Researcher: The target is an L7Ae/L30e/S12e/Gadd45 family ribosomal protein from Negativibacillus.

Target sequence: MSSQQQISLLSLARRAGKLVLGFDRVAEALRDGKGKGVFCTADLSEKSRKELSFTAQKYGMQPVVLAVTMDQVQHACGKRSGVIALCDEGFSKKLSQLSQLPQDPVS

Starting minibinder: MSKEEARRRMEEIFERAKISEKEREALRKDFEKMPEEEAVIIMDIATDKVEKEEREPGKPNATEALVAYLRALLKAARRNQ

Modeller: All structures and binding outcomes here are computed, not measured.

Researcher: The first candidate is L74F, in the binder's fourth helix, where L74 makes no lasting contact with the target. Describe its predicted binding compared with the starting design.

Modeller: It is predicted to bind more tightly and becomes the parent sequence, on which further substitutions are made. F74 makes no lasting contact either, but the binder's A76 gains a backbone hydrogen bond to target R15. The larger ring may adjust how the helix sits.

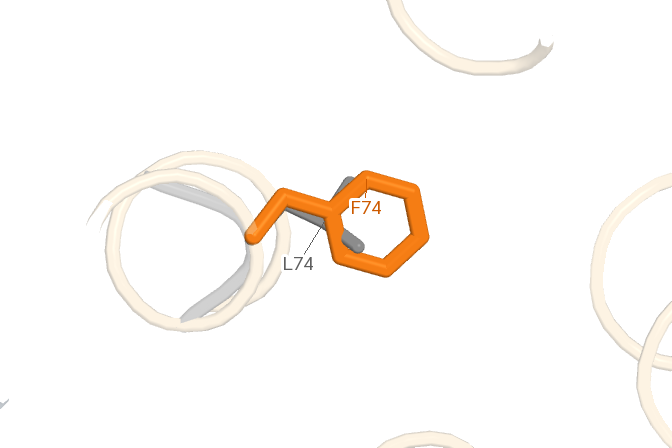
L74F, with the old side chain gray and the new one orange; target residues, blue in other close-ups, are too distant to appear. Dashes in these pictures mark polar contacts in a single prediction; a bond that most other predictions lack is treated as absent in the text.

Researcher: In the binder's third helix, E37 hydrogen-bonds to target S8. Is E37L a stronger binder in the predictions?

Modeller: No, it is predicted to bind about as well, so the parent sequence stays. L37 rests against target Q4, Q5 and S8, and that packing may make up for the lost hydrogen bond.

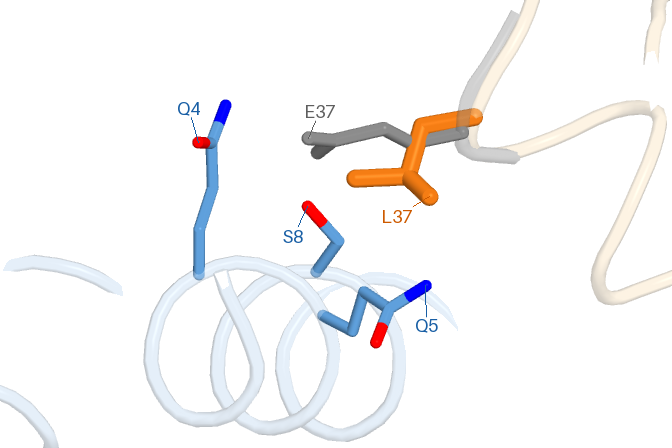
E37L with target Q4, Q5 and S8.

Researcher: A76, in the fourth helix, lies against target R15 and A16 besides making that backbone bond. Is A76L predicted to be better, worse or the same?

Modeller: Far worse in the predictions, and it is dropped. L76 keeps only the contact with A16. The binder's E38 and I41 now meet target L12, but its Y69 no longer packs against target D88. Alanine probably lets the backbone approach R15 in a way that leucine obstructs.

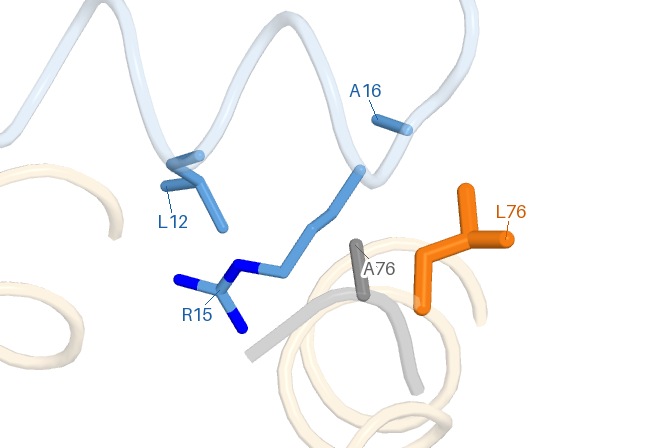
A76L with target L12, R15 and A16.

Researcher: The binder's D44, in the third helix, packs and forms a salt bridge with target K94, while A77, in the fourth, only grazes target L12 and R15. With D44N and A77L together, would predicted binding suffer?

Modeller: Yes, it is expected to suffer, so neither is kept. Neutral N44 hardly reaches K94, while L77 packs against L12, R15 and A16. Binder E38 and I41 gain contact with L12, and binder N80 bonds to the R15 backbone. However, binder A76 loses its hold on R15, and binder D48 loses its salt bridge to target K93. The lost charge, the added bulk or both could be responsible.

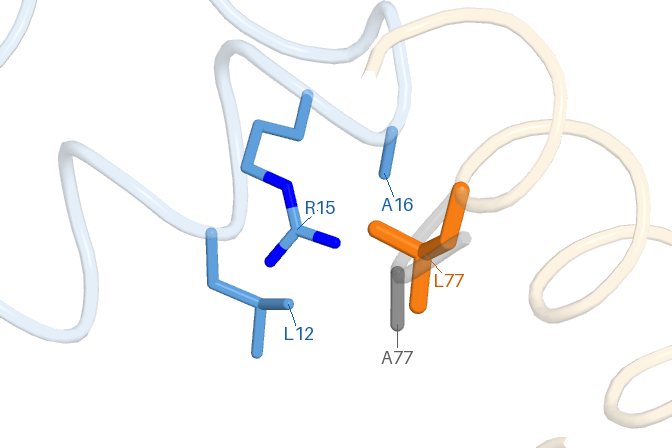
A77L with target L12, R15 and A16, the old binder overlaid on the new pose.

Researcher: Take A77S alone, replacing the same lightly touching alanine. Is predicted binding better, or not?

Modeller: Not better; the prediction is essentially unchanged, and alanine stays. S77 also just brushes target L12 and R15, while binder N80 settles against R15. Serine seems small enough to fit without adding much.

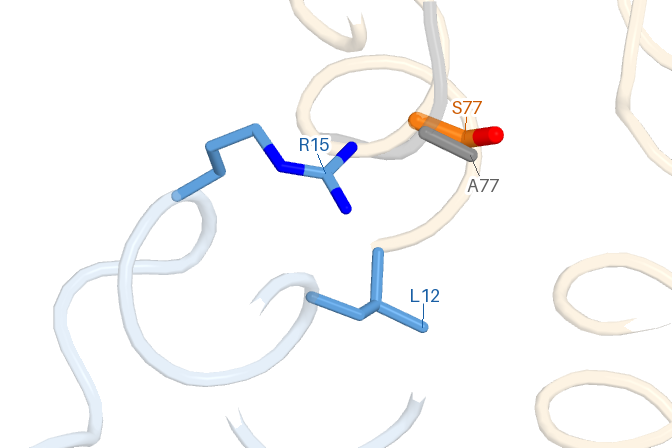
A77S with target L12 and R15.

Researcher: I45, in the binder's third helix, sits against target G90, F91 and K94. In deciding what to keep, should we expect I45T to bind worse than the parent sequence?

Modeller: Yes, it is expected to bind worse and is discarded. T45 still meets G90 and F91 but not K94, and binder I41 picks up target L12. A smaller, more polar side chain likely covers the nonpolar surface around F91 less well.

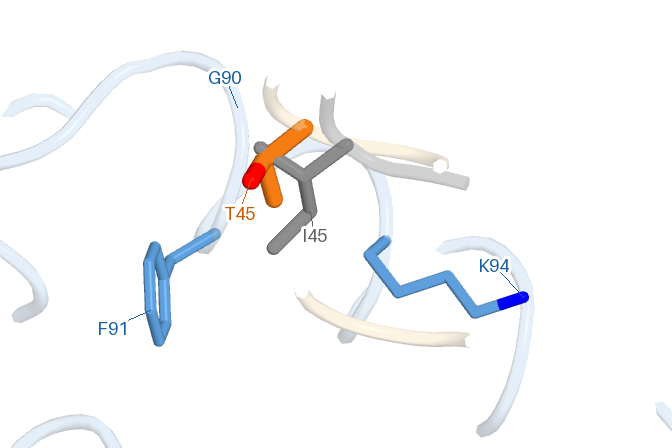
I45T with target G90, F91 and K94.

Researcher: This candidate combines I42L and Y69F. The binder's I42, in the third helix, packs against target L12, and Y69, in the fourth, packs and hydrogen-bonds with D88 in a target loop. Describe the modelled binding.

Modeller: It is modelled as far weaker, and both are dropped. L42 scarcely touches L12, and F69, lacking the hydroxyl, leaves D88 for target F91. Binder K49 pairs with D88 and binder L73 reaches target A16, but A76 loses its backbone bond to R15. Either substitution could account for the decline, since each gives up a contact.

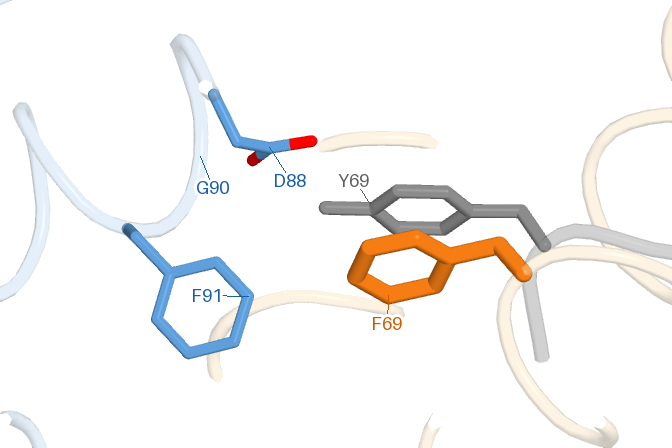
Y69F with target D88, G90 and F91.

Researcher: Now I45Y with A77Y, replacing the isoleucine on target G90, F91 and K94 and the alanine near target L12 and R15. Is this a stronger binder by prediction?

Modeller: No, it is predicted to be much weaker and is not kept. Its placement on the target is too uncertain to describe contacts. Tyrosine may be too large at one site or both.

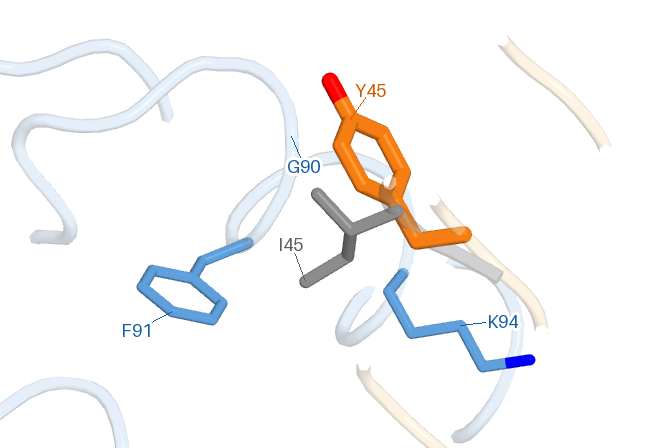
I45Y with target G90, F91 and K94.

Researcher: Consider M1Q with E37I. The binder's M1, in a loop at the chain's start, has no regular target contact, and E37 hydrogen-bonds to target S8. Better, worse or the same in the predictions?

Modeller: Predicted to be better, and both enter the parent sequence. Q1 makes no regular contact, while I37 packs against target Q4, Q5 and S8. Leucine reaches those same residues without a gain, so these contacts alone don't explain the result. Isoleucine's shape may matter, or M1Q may contribute.

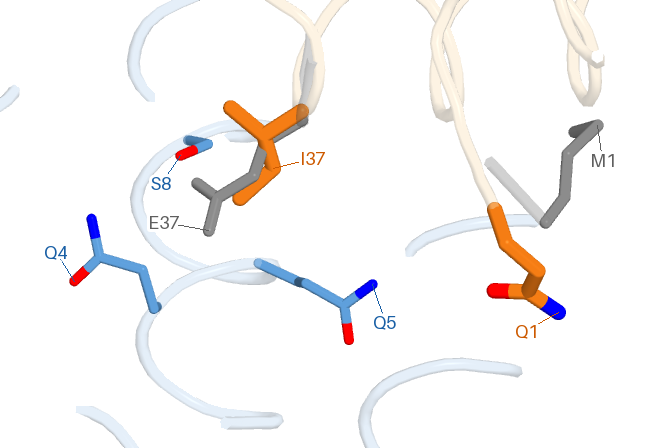
The E37I and M1Q candidate with target Q4, Q5 and S8.

Researcher: The binder's Y69 holds target D88, and its A76 holds target R15 and A16. If Y69F and A76P are made together, would computed binding suffer?

Modeller: Yes, computed binding suffers, and the parent sequence stays. F69 again moves to target F91, and P76 has no persistent target contact. Binder E38 and I41 gain target L12, and binder I45 touches K94, apparently without compensating. Proline can distort a helix and phenylalanine cannot hydrogen-bond to D88, but their effects can't be separated here.

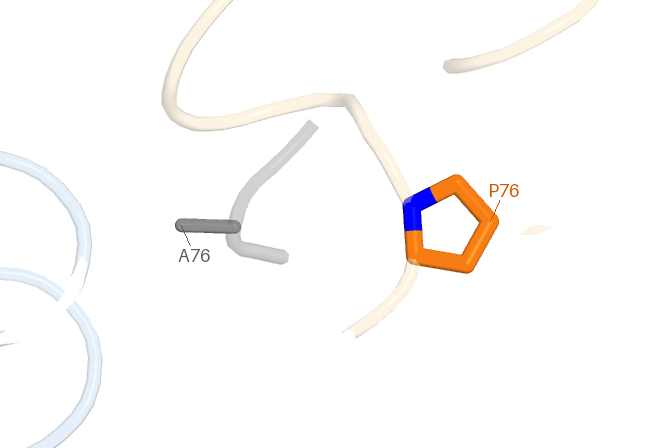
A76P, with the old binder overlaid on the new pose and no target residue near enough to show.

Researcher: L73, in the binder's fourth helix, rests on target F91. Is predicted binding better after L73F, or not?

Modeller: Not better; it is predicted to be far worse, so leucine stays. F73 touches target A16 as well as F91, and binder I45 meets K94. But binder K52 loses its salt bridge to target E89 and lies near the like-charged target K93. The ring probably shifts the binder enough to spoil that charge pairing.

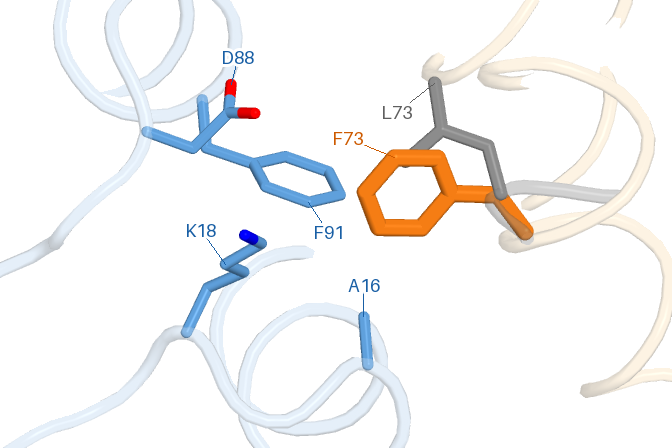
L73F with target A16, K18, D88 and F91.

Researcher: D48, in the binder's third helix, packs and forms a salt bridge with target K93. Before choosing whether to keep D48M, should we expect weaker binding?

Modeller: No, about the same is expected, and it is not adopted. M48 lies along target G90, K93 and K94. Lysines have long hydrocarbon stems, and packing against them plausibly offsets the lost salt bridge.

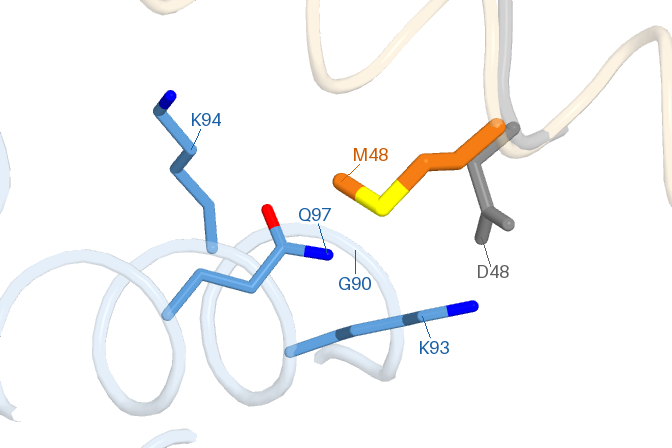
D48M with target G90, K93, K94 and Q97.

Researcher: I41, in the same helix, contacts target S8 and L9. Describe how I41V is predicted to bind compared with the parent sequence.

Modeller: It is predicted to bind more weakly and is set aside. V41 keeps L9 but loses S8. Valine is similarly hydrophobic and branched but shorter, which suggests that reach matters here.

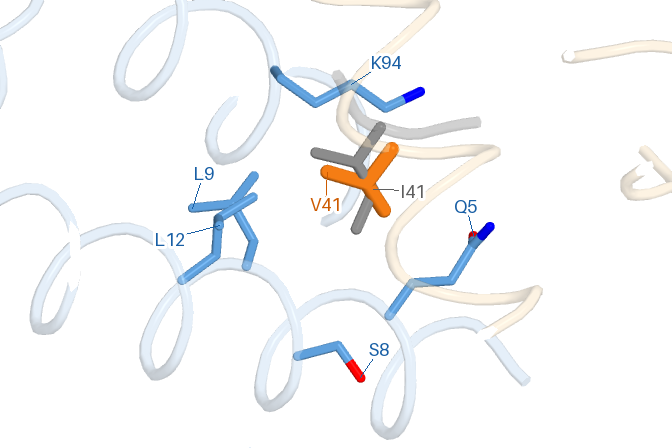
I41V with target Q5, S8, L9, L12 and K94.

Researcher: T63, in the binder's fourth helix, has no consistent contact with the target. Is T63R computed to be a stronger binder?

Modeller: Yes, it is computed to be stronger and becomes the parent sequence. R63 has no consistent contact either, though binder E38 now packs against target L12. That contact also appears in poorer candidates, so it doesn't explain the gain. Arginine generally suits helices better than threonine, and may help indirectly.

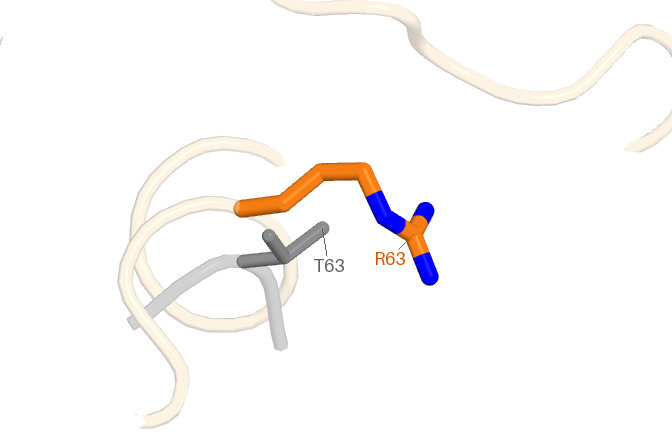
T63R, with no target residue close enough to draw.

Researcher: In the binder's third helix, E38 touches target L12 and forms a salt bridge with R15, while E53 has no stable target contact. Is E38D with E53L predicted to be better, worse or the same?

Modeller: The same, by prediction, and neither is carried forward. The shorter D38 keeps the salt bridge but loses L12, and L53 makes no stable contact. The L12 contact seems dispensable, unless E53L masks a cost.

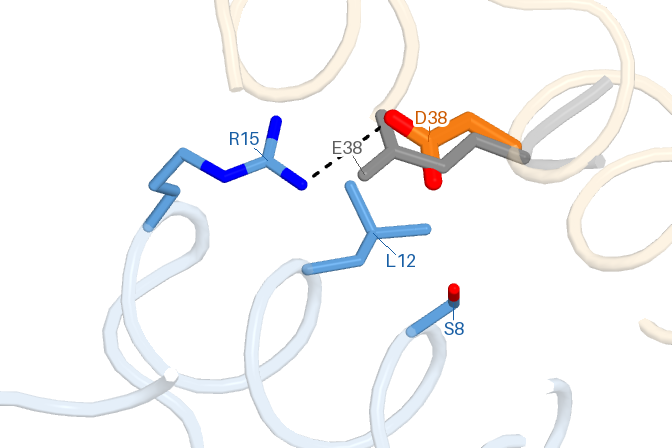
E38D with target S8, L12 and R15.

Researcher: Back to the binder's A77, at the fringe of target L12 and R15. Would predicted binding suffer with A77G?

Modeller: No, it is expected to hold steady, and the parent sequence is unchanged. G77 still skims those residues, and binder I41 gains contact with L12. As with serine, this suggests that alanine's methyl contributes little.

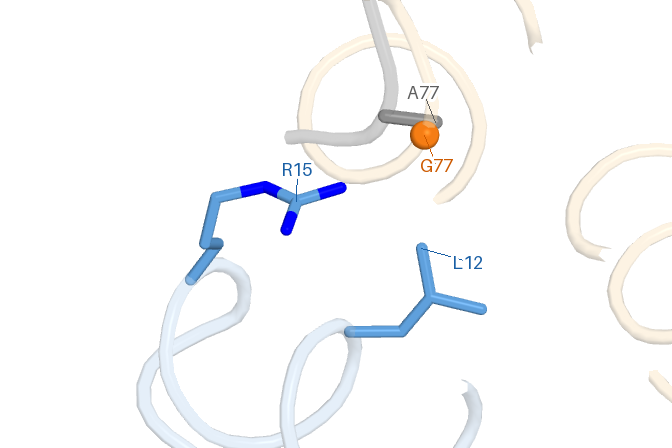
A77G with target L12 and R15.

Researcher: E38L replaces the binder glutamate that touches target L12 and pairs with R15. Is modelled binding better, or not?

Modeller: Not better; modelled binding is about level, so E38 stays. L38 gives up the salt bridge and packs against target S8 and L12. This position apparently manages with either charge pairing or nonpolar contact.

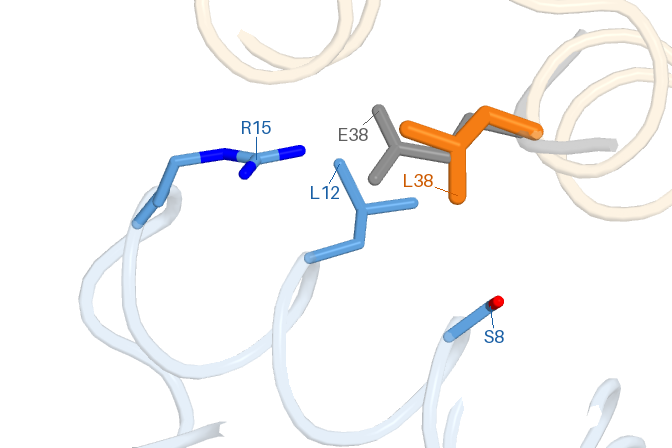
E38L with target S8, L12 and R15.

Researcher: Which design comes out best overall?

Modeller: The one carrying M1Q, E37I, T63R and L74F. It is predicted to bind far better than the starting design, with a confidently modelled interface, although I37 is the only new residue in steady contact with the target.

Final sequence: QSKEEARRRMEEIFERAKISEKEREALRKDFEKMPEIEAVIIMDIATDKVEKEEREPGKPNAREALVAYLRALFKAARRNQ

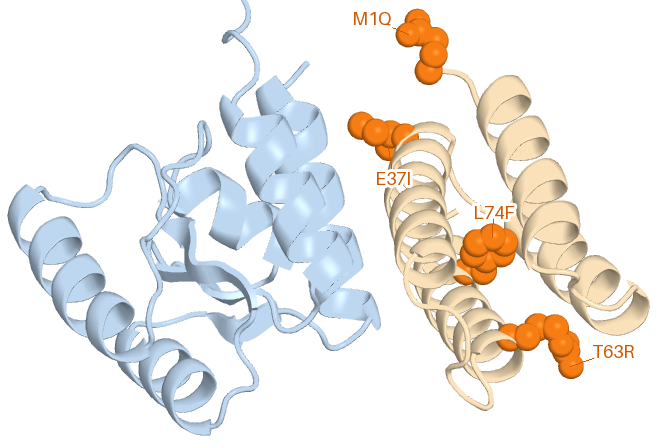
The final complex, with the target pale blue, the binder pale orange and side chains that differ from the start as orange spheres.

Researcher: What does this target want from a binder?

Modeller: The predictions favor well-fitted nonpolar side chains from the binder's third and fourth helices: I41 against target S8 and L9, I45 against G90 and F91, and L73 against F91. They disfavor valine at 41, threonine at 45 and phenylalanine at 73. They also favor alanine at 76, close against target R15 and A16. Alanine, serine and glycine all suit 77, whereas bulky residues there appear only in poorer candidates with paired substitutions.

Binder I42 on target L12, Y69 on D88 and D44 on K94 look worth keeping, though none is changed alone. Binder K52 pairs with target E89, and shifts that bring it toward K93 seem best avoided. Binder positions 37, 38 and 48 are more forgiving, accepting an acid or a suitable nonpolar side chain. Overall, the predictions favor preserving the close fit over adding bulk at the interface, with room for gains at positions such as 63 and 74 that make no steady contact with the target.